Supplementary Note: Residue replacements in a 94-residue minibinder against an alpha-L-rhamnosidase C-terminal domain-containing protein

The target is the alpha-L-rhamnosidase C-terminal domain-containing protein from Faecalicatena, possibly a single domain of it. Its site poses a mixed chemical problem. Strand segments offer backbone for pairing, along with acidic and aromatic side chains, while the neighboring loops combine arginines with a greasy patch of proline, leucine and phenylalanine. A binder must therefore match charge in one place and bury apolar surface a few residues away. Structures and binding changes alike are computed, the latter from how favorably a predictive model views each variant's interface; nothing here is measured, and whether any design binds is unknown.

Target sequence: MGDFLYRRVLGIQNTGIGYDKIRLEPGYDFPLEWAEGTYHSVHGDIKLRWEKGTDGITISGNVPVNTEAALILPNGSEKGLGSGVFETFFNSRIGGCNNERI
Starting binder sequence: SDYFELRFRLKDNDGKDKVEFTIIAPDGADEKILDLLFEAIKLWANVSSPEKKKKIVELIRKISDALSKGSPDEIEKVYDELEKEFEEIAKEIA

The two are predicted to dock like this:
Amino acid sequence: MGDFLYRRVLGIQNTGIGYDKIRLEPGYDFPLEWAEGTYHSVHGDIKLRWEKGTDGITISGNVPVNTEAALILPNGSEKGLGSGVFETFFNSRIGGCNNERI
Amino acid sequence: SDYFELRFRLKDNDGKDKVEFTIIAPDGADEKILDLLFEAIKLWANVSSPEKKKKIVELIRKISDALSKGSPDEIEKVYDELEKEFEEIAKEIA
Repeated sequence: MGDFLYRRVLGIQNTGIGYDKIRLEPGYDFPLEWAEGTYHSVHGDIKLRWEKGTDGITISGNVPVNTEAALILPNGSEKGLGSGVFETFFNSRIGGCNNERI
Repeated sequence: SDYFELRFRLKDNDGKDKVEFTIIAPDGADEKILDLLFEAIKLWANVSSPEKKKKIVELIRKISDALSKGSPDEIEKVYDELEKEFEEIAKEIA
């Protein structure tokens, strides 16, 4: 049961077997300045943070080794993520993001 | 892994109501109290009265404390009280 009630705030979802495939669908419309969380999966820690700024939203986190994730951006588009630490910025003015990984 | 961690900050429109919460709760925590938390946050965003916003923040603190510190039995015991408090505040806004 990958119904991590976070779909309202963080949107961390299991789309595979035991979180080997992950969907990240943050609740960007939720009235928070930022939210962050960690789900401790059998593959390691799934981390997600989103933070609203003046010009857009910074989205960062971690995808465990040997897993993959799909990140849903504020405009509904999907960005594929491999394992590892990630950080991206969604520019609200132009409706796109900068690819930035750590 | 038997728990999740969630941290968040309420939207700051004027810099006066910066409130941060940290919740550490078991995976599979009672869905009712989590729903109450999310509804309280939405209610907070939809009111303009500073007095009512403060009441809702206090309610959110009680819910967060129950989730983070309470056993399942303790959460069940306080849920009805917290739900009633939410409904009273919501009636004043409607």

In the starting binder, strand 1 (residues 3 to 9) pairs with target residues E33 to T38. R7 and R9 form salt bridges with target E36 and E33, F8 packs against target L32 and A35, and helix 1 covers target R8, F30 and P31. Each candidate below is built on the parent sequence, meaning the best design so far.

Candidate 1 carries Y3Q and F8Q, both in strand 1. In the parent sequence, Y3 packs against target H40, and F8 against target L32 and A35. Y3Q with F8Q — effect: predicted unfavorable for binding. The parent sequence is retained. Neither glutamine is placed with confidence. A likely reason is that a polar amide is a poor substitute for an aromatic ring on apolar L32 and A35, though the pair does not show which replacement costs more.

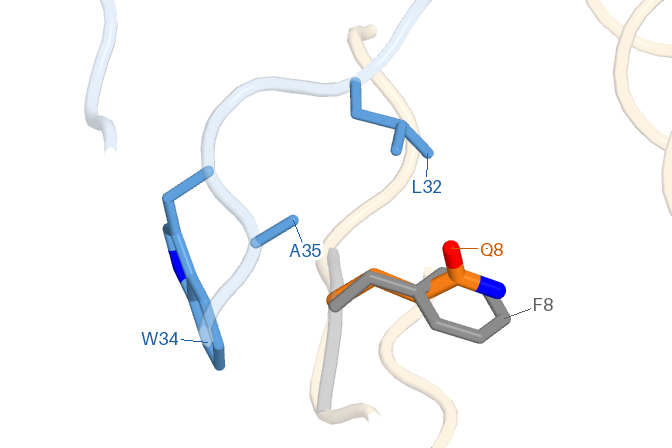
Close-up of F8Q with target residues L32, W34 and A35; here and in later close-ups the old side chain is gray, the new one orange and the target blue. In every panel, a dashed line is a polar contact in that particular model; the text follows the consensus of the predictions, so the two can differ.

Candidate 2 carries Y3D and R9N. Y3 packs against target H40; R9 pairs through its backbone with target E33 and W34, packs on both, and forms a salt bridge with E33. It would seem that Y3D with R9N leaves predicted affinity for the target about where it was, so the parent sequence stands. D3 makes only slight contact with T38, Y39 and H40, while N9 keeps a hydrogen bond to W34 and packs there. Binder K11 gains a salt bridge with E33, which may offset the charge lost with R9.

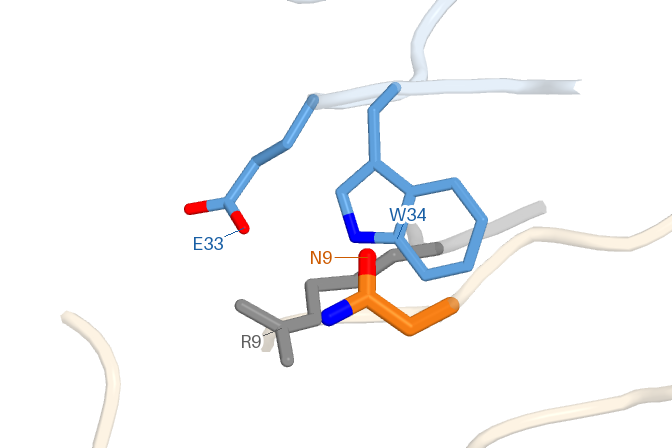
Close-up of R9N with target residues E33 and W34.

Candidate 3 carries Y3W alone, at the position that packs against target H40. The Y3W variant's predicted affinity probably stays level with that of the parent sequence, which is kept. W3 still packs on H40 and now also pairs with it through the backbone. One aromatic ring replaces another, which probably explains why little changes.

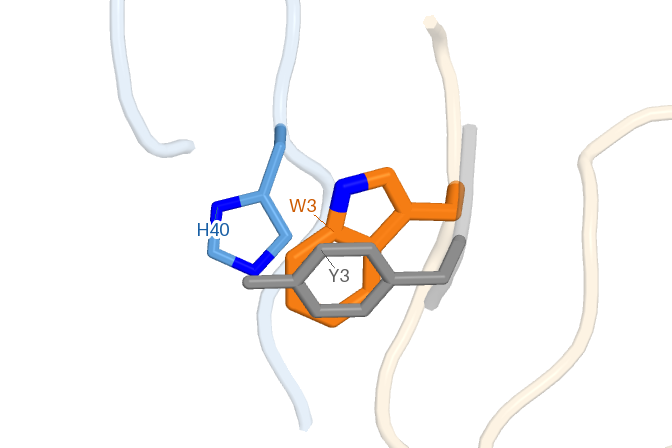
Close-up of Y3W with target residue H40.

Candidate 4 carries F8I in strand 1 and K42I in helix 1. F8 packs on target L32 and A35, and K42 on target F30. F8I with K42I — effect: predicted neutral for binding. The parent sequence is unchanged. Both isoleucines keep the contacts of the residues they replace, and binder Y3 gains a hydrogen bond to H40. An apolar side chain of fair size seems to be enough beside L32 and A35.

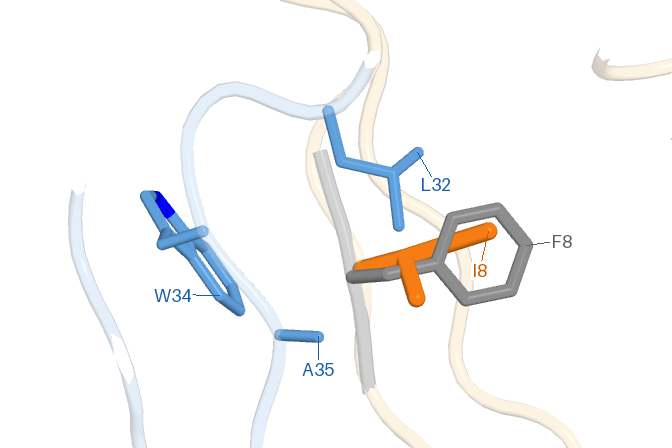
Close-up of F8I with target residues L32, W34 and A35.

Candidate 5 carries A25I, in strand 2, where A25 has no steady contact with the target. It would seem that A25I leaves predicted affinity for the target much higher, and the variant becomes the parent sequence. I25 has no steady target contact either. Elsewhere, binder F4 now packs on target L10, G37 and T38, while R7 loses its packing on E36 and R9 its packing and backbone pairing with E33. These mixed shifts do not explain so large a gain; a bulkier apolar side chain may steady the binder itself.

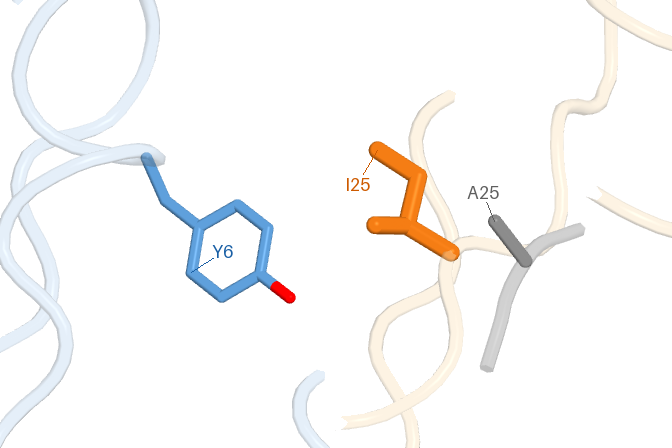
Close-up of A25I with target residue Y6.

Candidate 6 carries F8Y. In the present parent sequence, F8 packs on target L32. The F8Y variant's predicted affinity probably sinks far below that of the parent sequence, which is retained. Y8 packs on both L32 and A35, and binder R9 recovers its contacts with E33, but K11 loses its salt bridge with E33, D35 its salt bridge with R8, and L34 its packing on L5. The added hydroxyl probably sits poorly against an apolar surface.

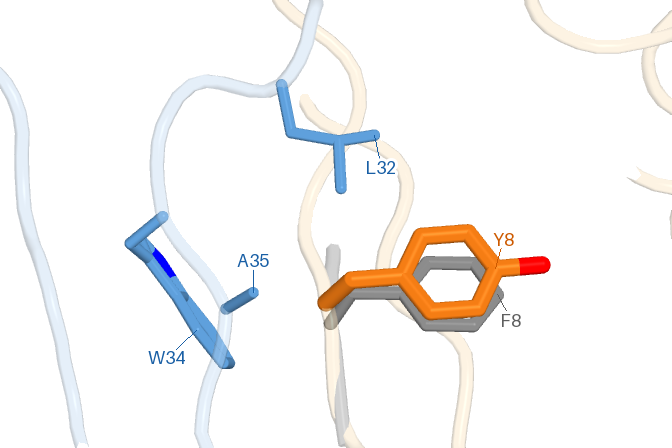
Close-up of F8Y with target residues L32, W34 and A35.

Candidate 7 carries Y3R and F8A. Y3 pairs with target H40 through the backbone and packs on it; F8 packs on target L32. Y3R with F8A — effect: predicted strongly unfavorable for binding. The parent sequence remains. Neither new residue is confidently placed. Alanine is probably too small to cover L32, but the share owed to Y3R cannot be separated.

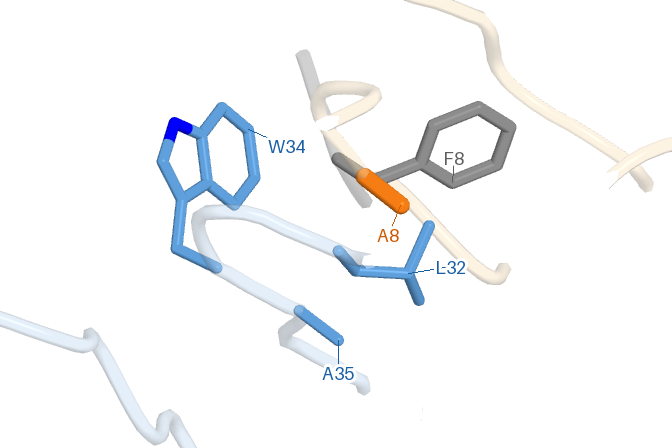
Close-up of F8A with target residues L32, W34 and A35.

Candidate 8 carries L34I, in helix 1, where L34 packs on target L5. It would seem that L34I leaves predicted affinity for the target roughly where it was, and the parent sequence is kept. I34 still packs on L5, although binder L6 loses its contact with L10. The two side chains are alike in size and polarity, which fits the small effect.

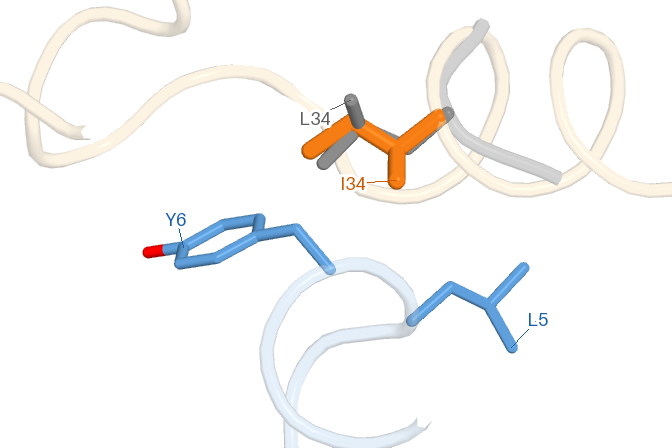
Close-up of L34I with target residues L5 and Y6.

Candidate 9 carries Y3K and P26F. Y3 pairs with and packs on target H40; P26, in strand 2, has no steady target contact. The predicted affinity of the variant with Y3K and P26F probably sinks below that of the parent sequence, which stays in place. K3 only grazes H40, and F26 finds no steady contact. Binder R7 and R9 regain contacts with E36 and E33, but D2 loses Y39 and K11 its salt bridge with E33. Lysine lacks the aromatic ring that packs on H40, a plausible part of the cost.

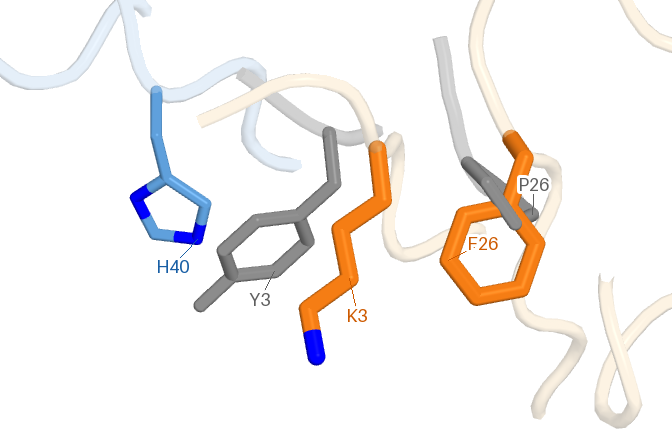
Close-up of Y3K and P26F with target residue H40.

Candidate 10 carries Y3H and L6E, both in strand 1. Y3 pairs with and packs on target H40, and L6 packs on target L10. Y3H with L6E — effect: predicted strongly unfavorable for binding. The parent sequence is retained. H3 has only slight contact with T38 and Y39, E6 still packs on L10, and binder F4 loses L10, G37 and T38. A charged side chain probably suits leucine poorly, though the two replacements are not tested apart.

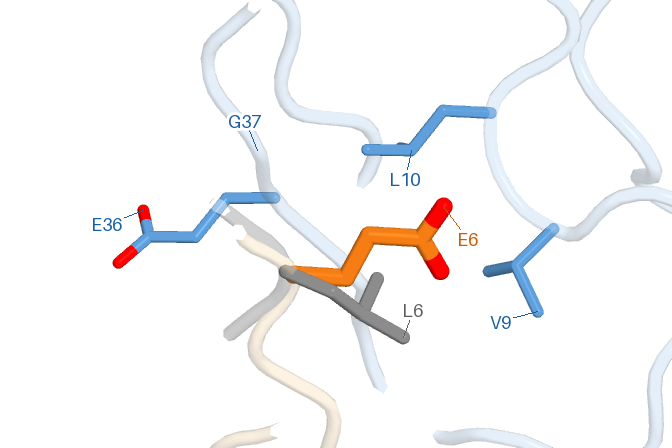
Close-up of L6E with target residues V9, L10, E36 and G37.

Candidate 11 carries D2Y and E5M. D2 forms a hydrogen bond with target Y39 and packs on Y39 and S41; E5 pairs through its backbone with target T38. It would seem that D2Y with E5M leaves predicted affinity for the target lower, so the parent sequence stands. Y2 packs on Y39, S41 and V42, and M5 keeps the backbone pairing. However, the hydrogen bond at Y39 is gone, as is binder D35's salt bridge with R8; these lost polar contacts may outweigh the added packing.

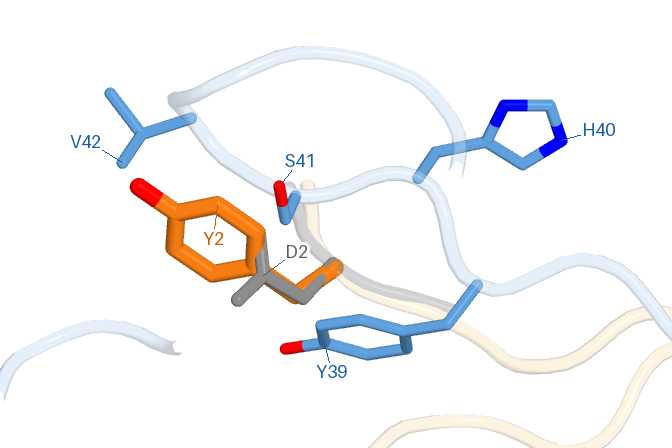
Close-up of D2Y with target residues Y39, H40, S41 and V42.

Candidate 12 carries E5F and E20Q. E5 pairs through its backbone with target T38, and E20, in strand 2, lies lightly against target W34. The predicted affinity of the variant with E5F and E20Q probably sinks below that of the parent sequence, which is kept. F5 retains the pairing, Q20 packs more fully on W34, and binder R9 regains E33. Against this, D2 loses Y39 and Y3 its backbone pairing with H40, which may account for the loss.

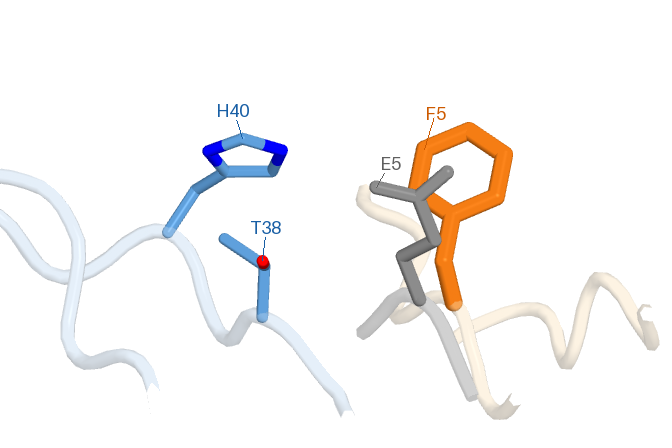
Close-up of E5F with target residues T38 and H40.

Candidate 13 carries Y3W and K11R. Y3 pairs with and packs on target H40; K11, in the loop after strand 1, packs on target E33 and forms a salt bridge with it. Y3W with K11R — effect: predicted strongly unfavorable for binding. The parent sequence is unchanged. W3 packs on H40 without the backbone pairing. R11 packs on E33 but has no salt bridge, and it lies near target K52, whose like charge may be part of the problem.

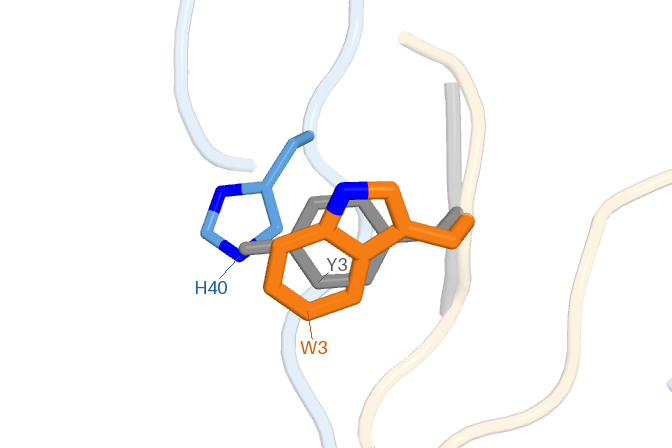
Close-up of Y3W with target residue H40.

Candidate 14 carries L10I and E20K. L10, at the end of strand 1, lightly touches target L32, and E20 lightly touches target W34. It would seem that L10I with E20K leaves predicted affinity for the target much lower, and the parent sequence is retained. I10 keeps its light touch, K20 packs on W34, and binder R7 gains packing on E36. These contacts do not explain the size of the loss.

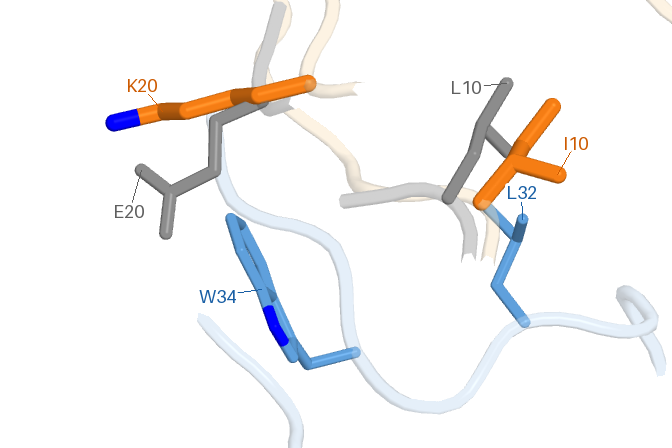
Close-up of L10I and E20K with target residues L32 and W34.

Candidate 15 carries F8V and E31L. F8 packs on target L32; E31, in helix 1, has no steady target contact. The predicted affinity of the variant with F8V and E31L probably sinks below that of the parent sequence, which remains. V8 packs on L32 and A35, and L31 just reaches Y6. Binder R9 regains E33, while K11 loses its salt bridge there, F4 its contact with Y6 and L34 its contact with L5. Valine's smaller size may contribute, but E31L is not ruled out.

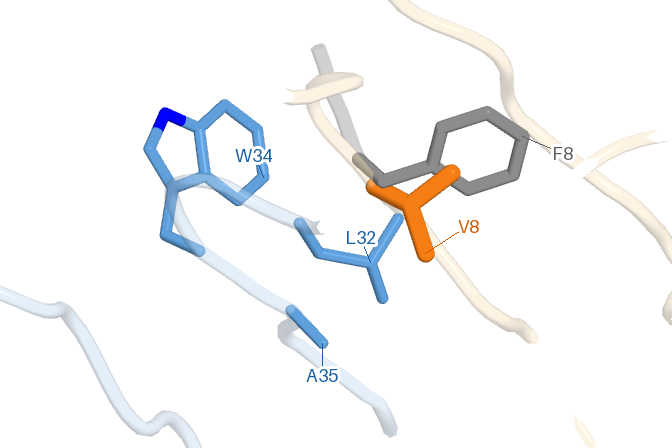
Close-up of F8V with target residues L32, W34 and A35.

Candidate 16 carries K11L and G28D. K11 packs on target E33 and forms a salt bridge with it; G28, in a loop, has no steady target contact. K11L with G28D — effect: predicted favorable for binding. The variant becomes the parent sequence. L11 leaves E33, pairs through its backbone with P31 and packs on P31 and L32, while D28 only brushes M1. Binder D2 loses Y39, but R7 regains packing on E36. An apolar side chain probably suits P31 and L32, although G28D may also contribute.

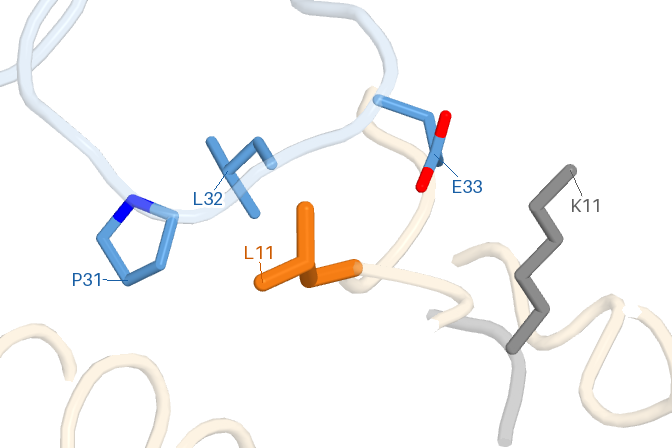
Close-up of K11L with target residues P31, L32 and E33, the old binder laid onto the new pose.

Candidate 17 carries D27E and F38Y. D27, in a loop, lightly touches target M1 and Y39; F38, in helix 1, packs on target R8, V9 and F30. It would seem that D27E with F38Y leaves predicted affinity for the target about where it was, so the parent sequence stands. E27 forms a hydrogen bond with Y39, and Y38 packs on L5, R8 and F30. Each replacement keeps the main character of the old side chain, acidic or aromatic, which fits the flat result.

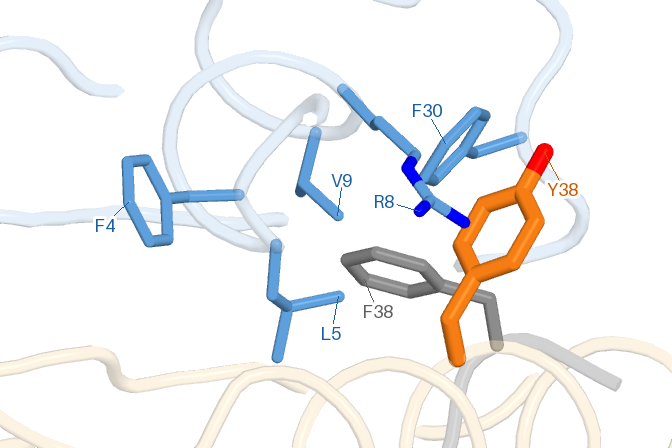
Close-up of F38Y with target residues F4, L5, R8, V9 and F30.

Candidate 18 carries D2N and F4M. D2 now has no steady target contact, and F4 packs on target L5 and Y39. The predicted affinity of the variant with D2N and F4M probably rises above that of the parent sequence, and both replacements are carried forward. N2 packs on Y39 and M4 on I12. Binder D27 gains a hydrogen bond and packing at Y39, and E31 a salt bridge with R8. Apolar methionine plausibly suits I12, but the contributions of the two replacements cannot be divided.

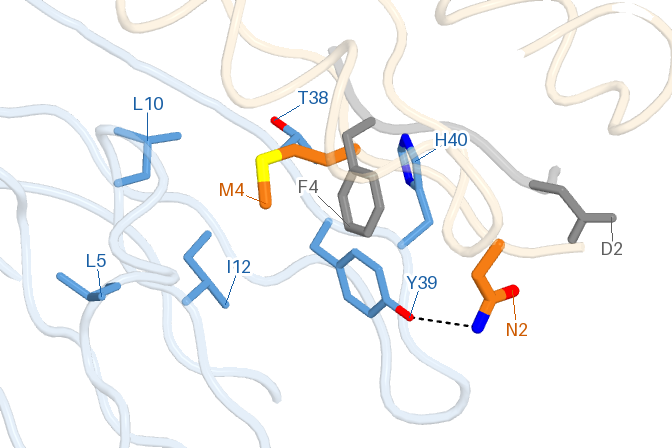
Close-up of F4M and D2N with target residues L5, L10, I12, T38, Y39 and H40.

The best design overall is this last one, which combines A25I, K11L, G28D, D2N and F4M. Its predicted binding is far better than that of the starting binder, and its interface is confidently modelled.

Final binder sequence: SNYMELRFRLLDNDGKDKVEFTIIIPDDADEKILDLLFEAIKLWANVSSPEKKKKIVELIRKISDALSKGSPDEIEKVYDELEKEFEEIAKEIA

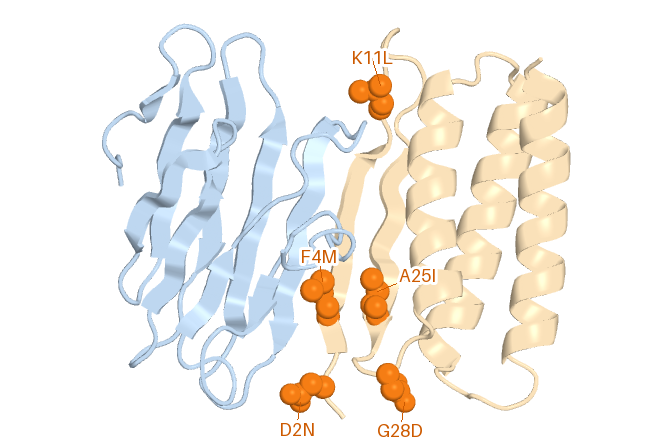
The whole final complex, with the target in pale blue, the binder in pale orange and the side chains that differ from the start as orange spheres.

What this target wants from a binder, as far as the predictions favor anything, is a pairing strand with an apolar center and charged flanks. Position 8 gives the clearest lesson. Phenylalanine suits target L32 and A35, and isoleucine is tolerated in the one background where it is tried. Tyrosine alone is strongly disfavored, and glutamine, alanine and valine all appear in disfavored pairs. Position 3, facing H40, is best kept aromatic: tryptophan alone is neutral, while glutamine, arginine, lysine and histidine occur only in losing pairs. Aspartate, in a neutral pair, keeps this from being a firm rule.

Arginines at 7 and 9 match target E36 and E33, although R9N is tolerated alongside Y3D. Position 6 should probably stay leucine against L10, and position 4 accepts phenylalanine or methionine. At position 11, leucine toward P31 and L32 looks better than lysine, and arginine looks risky, with the doubt that comes from paired replacements. On helix 1, position 34 accepts leucine or isoleucine and position 38 an aromatic ring, while acids at 31 and 35 can answer target R8. An acid at 27 can reach Y39, where asparagine at position 2 also packs.

Changes at positions 5, 10 and 20 appear only in disfavored pairs, so caution is sensible there. Finally, A25I, tested alone, brings a large predicted gain without touching the target steadily: residues away from the interface deserve attention too.